# Side-chain replacements in a minibinder against a WSC domain

The target is the WSC domain of WSC domain-containing protein ARB_07870, from Arthroderma benhamiae.

Target sequence: DYTFDGCYTDTPESRALTSAAFVKENMTIAACSSLCKGYQFFGLEYGTECYCGDTRSNSSMQAPKSECNQPCGGDSSETCGAGYRIAIYKDD

Starting binder sequence: QLAFAENYKFRVRVEDDLYIEFTIRQASPRLRRFLERVLGEASDEEEFRGLAREAMSSEEFKELFREFLAEFRRRRAAQ

Every structure and every change in binding described here is a computed prediction, not a measurement.

## The paired strand and the last helix

Problem: The first mutant changes the starting binder from Y to S at position 19, E to A at position 21 and Q to N at position 26. In its second strand, Y19 and E21 pair through backbone hydrogen bonds with target V23 and A21, respectively, and E21 also rests against V23. Loop residue Q26 bonds to the backbone of target T18. Do these replacements help or hurt?

Solution: They hurt predicted binding badly, so the starting design remains the running best. No reliable bound arrangement emerges. Smaller side chains may support the strand pairing less well, but the replacements cannot be judged separately.

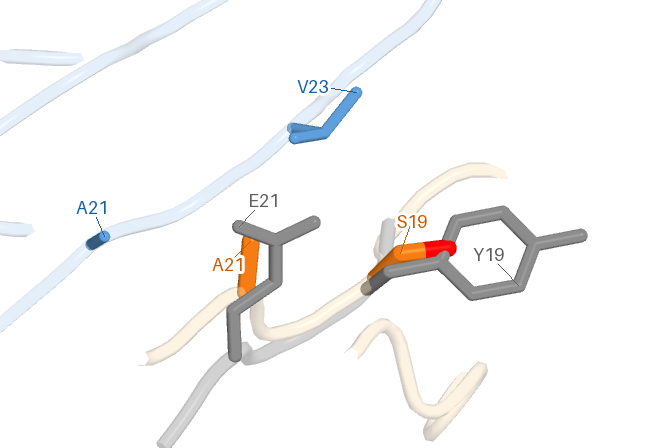
Y to S at position 19 and E to A at position 21 beside target A21 and V23, with old side chains gray, new ones orange and target residues blue. Only one of the repeated predictions is pictured each time, with dashes for its possible hydrogen bonds; the text follows the consensus of the predictions, so the two can differ.

Problem: Binder F72, in the last helix, lies against target A20. Would F to R at position 72 leave it binding any differently from the running best?

Solution: No, essentially no differently in the prediction, and F72 stays. Arginine only grazes target S19, A20, F22 and Y39. Binder D17 gains hydrogen bonds to target E25 and N26, perhaps offsetting the contacts that binder R75 loses with target Y39 and D54.

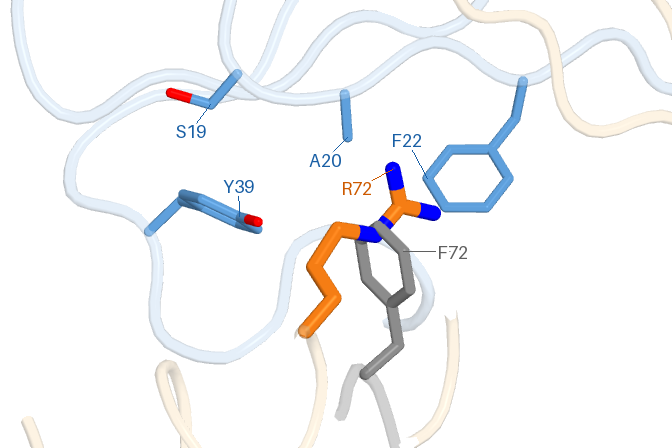
F to R at position 72, with target S19, A20, F22 and Y39.

Problem: The binder's terminal Q79 leans on target K37. Is Q to W at position 79 enhancing, neutral or detrimental for affinity?

Solution: Neutral, as modelled, and it is not adopted. Tryptophan settles against target G38 and binder R76 bonds to the backbone of target L35, but binder R75 loses its salt bridge to target D54. Such gains and losses may roughly cancel.

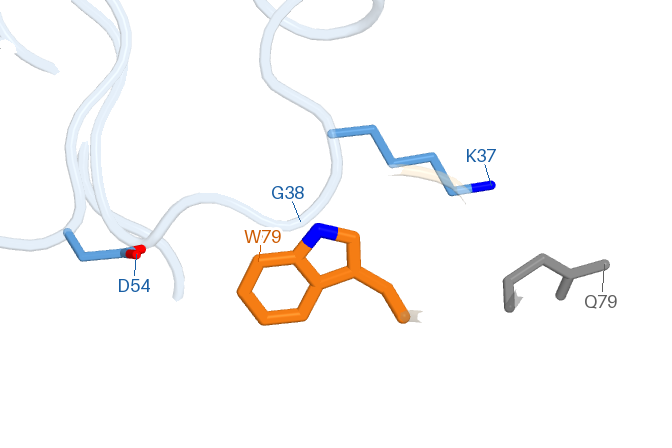
Q to W at position 79, with target K37, G38 and D54 and the old binder overlaid on the new pose.

Problem: Binder R76, in the last helix, only brushes target S34 and K37. Does the mutant with R to H at position 76 bind less or more avidly than the running best?

Solution: Far less avidly, by prediction, so R76 stays. The mutant cannot be placed on the target with confidence. Arginine's faint contacts do not explain so large a loss.

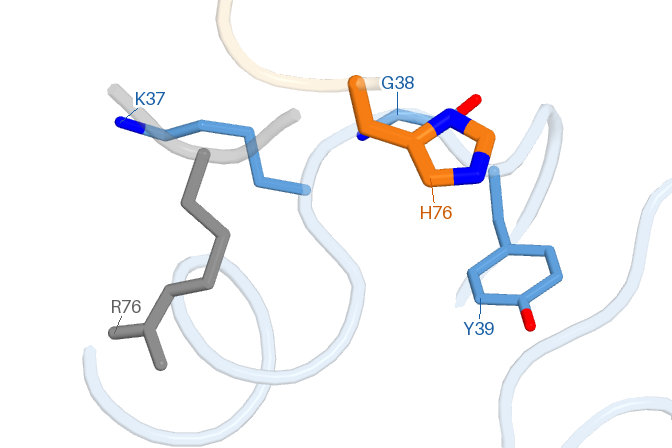
R to H at position 76, with target K37, G38 and Y39 and the old binder overlaid on the new pose.

Problem: Neighbouring binder R75 hydrogen-bonds to the backbone of target G38, lies against Y39 and forms a salt bridge with D54. Any binding penalty from R to M at position 75?

Solution: Yes, a predicted penalty, and the mutant is dropped. Its placement is uncertain. Methionine is long and flexible, but lacks the charge and hydrogen-bond donors that probably suit arginine to this site.

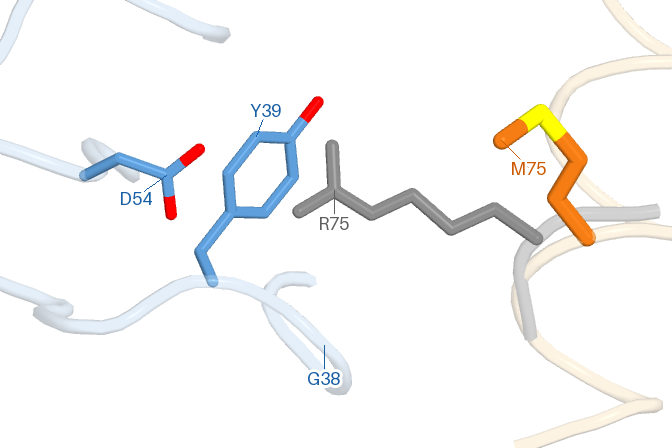
R to M at position 75, with target G38, Y39 and D54.

Problem: This mutant combines R to I at position 75 with R to Q at position 76. The first arginine engages target G38, Y39 and D54, while the second skims S34 and K37. Does the pair help or hurt?

Solution: It hurts computed binding greatly, and both arginines stay. No dependable complex is predicted. Removing positive charge near target D54 is a plausible cause, though each replacement's share is unknown.

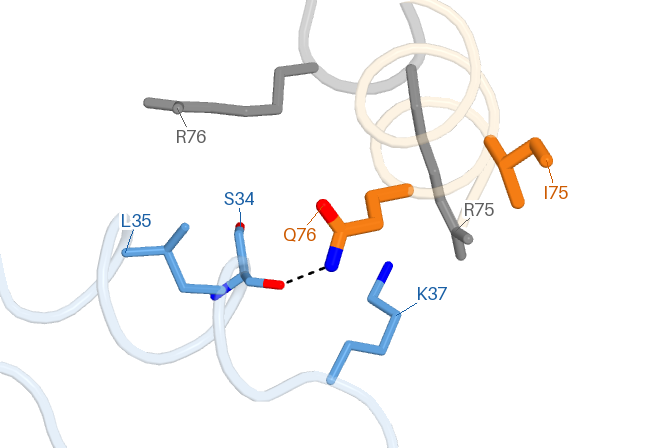
R to I at position 75 and R to Q at position 76, with target S34, L35 and K37 and the old binder overlaid on the new pose.

Problem: Binder Y19 pairs with target V23 through the backbone. Would Y to I at position 19 alone make binding any different from the running best?

Solution: Yes, the mutant is expected to bind more weakly, and it is set aside. Its bound position is unresolved. Isoleucine suits strands and offers the same backbone groups, so that contact does not explain the loss.

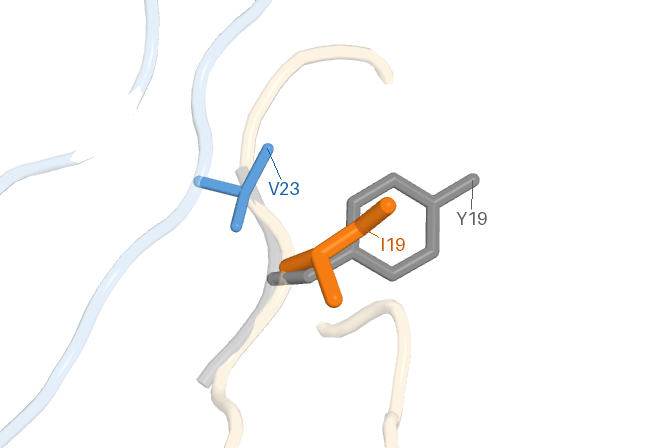
Y to I at position 19, with target V23.

Problem: Y to I at position 19 now comes with I to V at position 20 and E to L at position 21. Originally, binder Y19 and E21 pair with target V23 and A21, while I20 rests on target F22. Is the combination enhancing, neutral or detrimental?

Solution: Neutral for predicted affinity, so the running best stands. The backbone pairing survives, valine still meets target F22, and leucine lies against target A21 and V23. The added replacements apparently compensate for isoleucine at position 19, possibly through leucine's nonpolar packing.

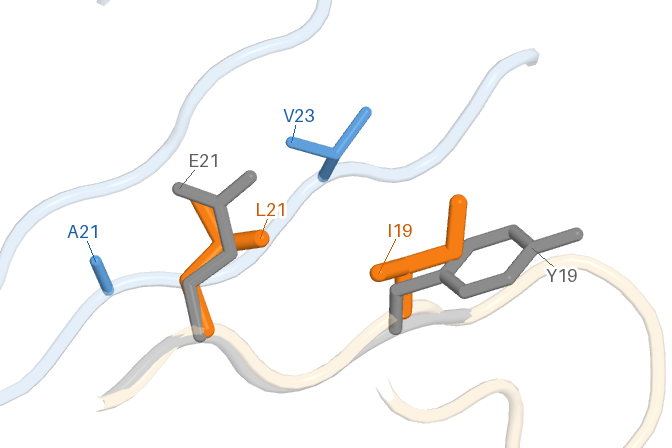
E to L at position 21 and Y to I at position 19, with target A21 and V23.

Problem: Binder R75 reaches target G38, Y39 and D54. With R to W at position 75, does the mutant bind less or more avidly than the running best?

Solution: Less avidly, as computed, and arginine is retained. No clear binding mode appears. Like methionine, tryptophan cannot form a salt bridge with target D54, which suggests that nonpolar bulk is a poor substitute here.

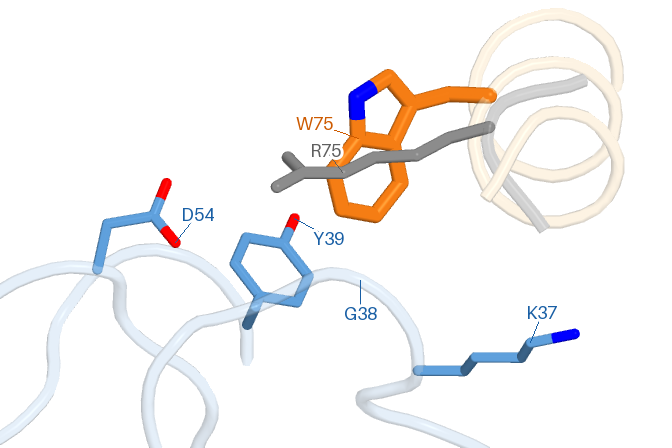
R to W at position 75, with target K37, G38, Y39 and D54.

## The strand and its flanking contacts

Problem: Binder Y19 and Q26 hydrogen-bond to the target backbone at V23 and T18, respectively. Any binding penalty from Y to K at position 19 together with Q to H at position 26?

Solution: Yes, a large predicted penalty, and the pair is discarded. The complex is too uncertain to assign contacts. Losing tyrosine is a reasonable suspect, given the earlier result for isoleucine alone, but this mutant does not isolate it.

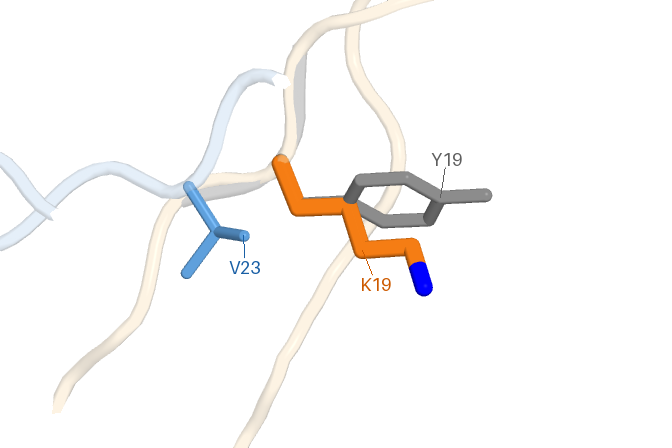
Y to K at position 19, with target V23.

Problem: This mutant carries K to R at position 9, E to Q at position 21 and F to Y at position 72. Binder K9 sits in a loop near the like-charged target R15, E21 contacts target A21 and V23, and F72 touches target A20. Do the replacements help or hurt?

Solution: They help predicted binding greatly, and all three enter the running best. Binder R9 remains near target R15, while Q21 keeps the backbone pairing and presses against target A21. Binder Y72 meets target F22 and hydrogen-bonds to the backbone of L35, using a hydroxyl that phenylalanine lacks. That bond may anchor the helix, but no single replacement can take the credit.

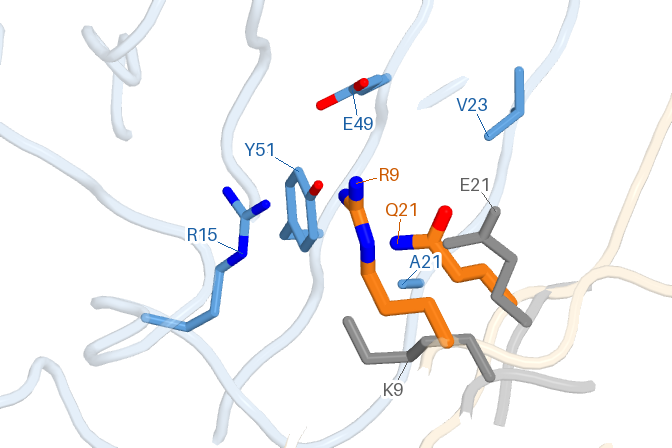
E to Q at position 21 and K to R at position 9, with target R15, A21, V23, E49 and Y51.

Problem: Binder Q26 still hydrogen-bonds to the backbone of target T18. Would Q to H at position 26 leave it binding any differently from the new running best?

Solution: Yes, more strongly in the prediction, and H26 is carried forward. Histidine trades the hydrogen bond for packing against target T18, where a flat ring may fit better. This hints that lysine at position 19 was the trouble in the earlier pair, although the background has since changed.

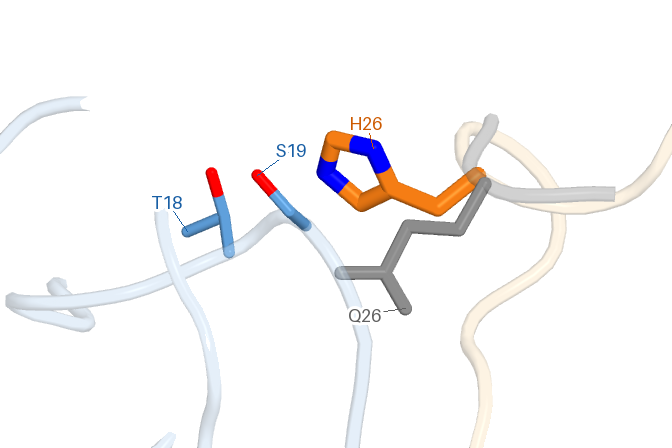
Q to H at position 26, with target T18 and S19.

Problem: In the running best, binder R9 lies near the positive target R15 and forms a salt bridge with target E49. Is R to E at position 9 enhancing, neutral or detrimental?

Solution: Probably detrimental to modelled affinity, so R9 stays. Glutamate forms a salt bridge with target R15 and touches P12, but gives up the bridge to E49. With both charges nearby on the target, the reversal may simply exchange one repulsion for another.

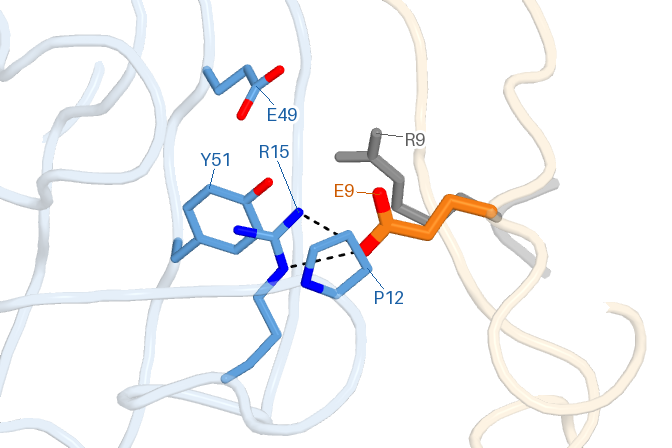
R to E at position 9, with target P12, R15, E49 and Y51.

Problem: This mutant has I to R at position 20 and L to K at position 51. Binder I20 rests on target F22, while L51, in the third helix, has no lasting target contact. Does it bind less or more avidly than the running best?

Solution: More avidly, by prediction, and both replacements join the running best. Binder R20 still lies against target F22, and K51 makes no persistent contact. Arginine can sit favorably on an aromatic ring, but the contacts do not clearly explain the gain, and lysine may contribute indirectly.

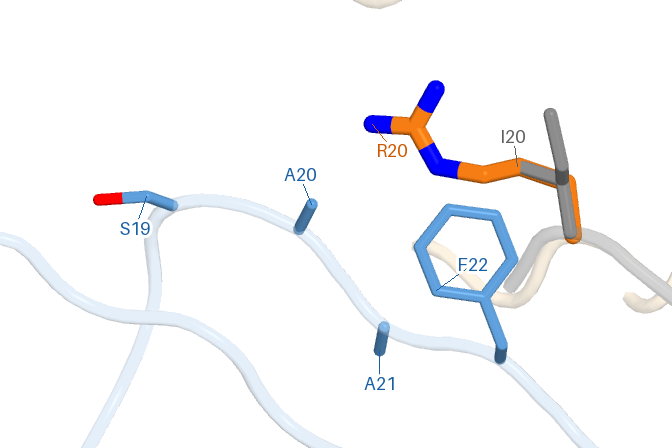
I to R at position 20, with target S19, A20, A21 and F22.

Problem: Binder R20 touches target F22, R76 bonds to the backbone of target S34, and Q79 rests on target G38. Any binding penalty from combining R to W at position 20, R to K at position 76 and Q to N at position 79?

Solution: Yes, a computed penalty, and none is kept. Those contacts all persist, and tryptophan also reaches target A20. The contacts leave the loss unexplained.

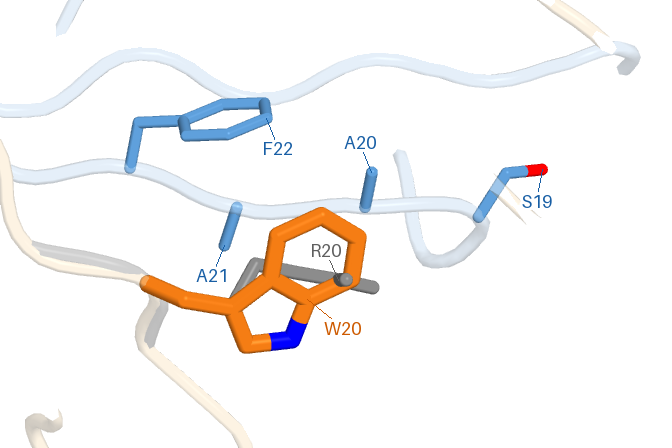
R to W at position 20, with target S19, A20, A21 and F22.

Problem: Binder Y19 pairs with target V23, and R75 engages target G38, Y39 and D54. Does Y to T at position 19 with R to E at position 75 help or hurt?

Solution: It hurts predicted binding severely, and the running best is unchanged. Threonine preserves the backbone pairing, but glutamate finds no stable partner, and binder R9 loses its bridge to target E49. Repulsion from target D54 is a likely factor, though losing tyrosine may also matter.

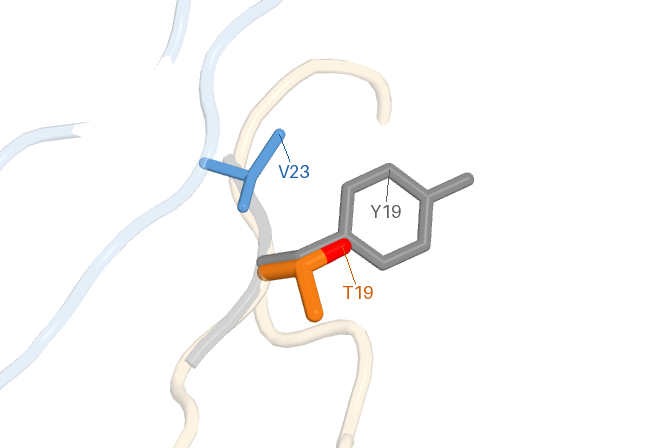
Y to T at position 19, with target V23.

## The whole interface

The best design overall is: QLAFAENYRFRVRVEDDLYRQFTIRHASPRLRRFLERVLGEASDEEEFRGKAREAMSSEEFKELFREFLAEYRRRRAAQ

It carries K to R at position 9, I to R at position 20, E to Q at position 21, Q to H at position 26, L to K at position 51 and F to Y at position 72. Its interface is confidently modelled, and its predicted binding is far better than that of the start.

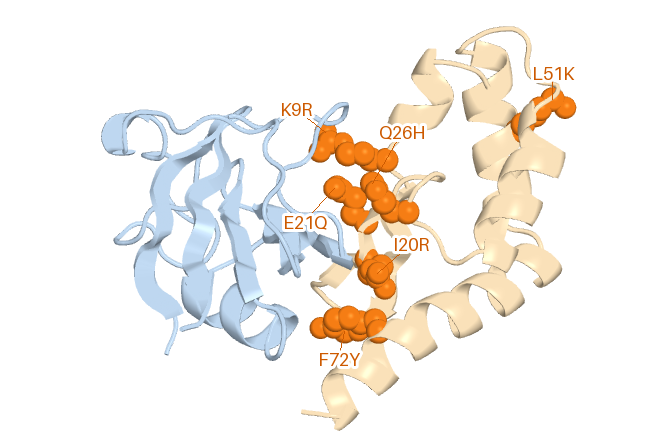
The whole final complex, with the target pale blue, the binder pale orange and side chains that differ from the start as orange spheres.

The predictions favor a binder strand whose positions 19 and 21 pair with the target backbone at V23 and A21. The preferred strand has tyrosine at 19, leucine at 18 and arginine at 20 against target F22, and glutamine at 21, which also hydrogen-bonds to target Y51. On its flanks, binder R9 and R11 form salt bridges with target E49, and a histidine ring at 26 rests on target T18.

In the last helix, the predictions favor tyrosine at 72, touching target F22 and Y39 and bonding to the L35 backbone, with arginines at 75 for target G38, Y39 and D54 and at 76 for target S34. The gains at positions 9, 20, 21 and 72 all come in combinations, so those preferences are less certain.

The predictions argue against nonpolar or acidic residues at 75, histidine at 76, replacing Y19 without compensating changes and, probably, a negative charge at 9.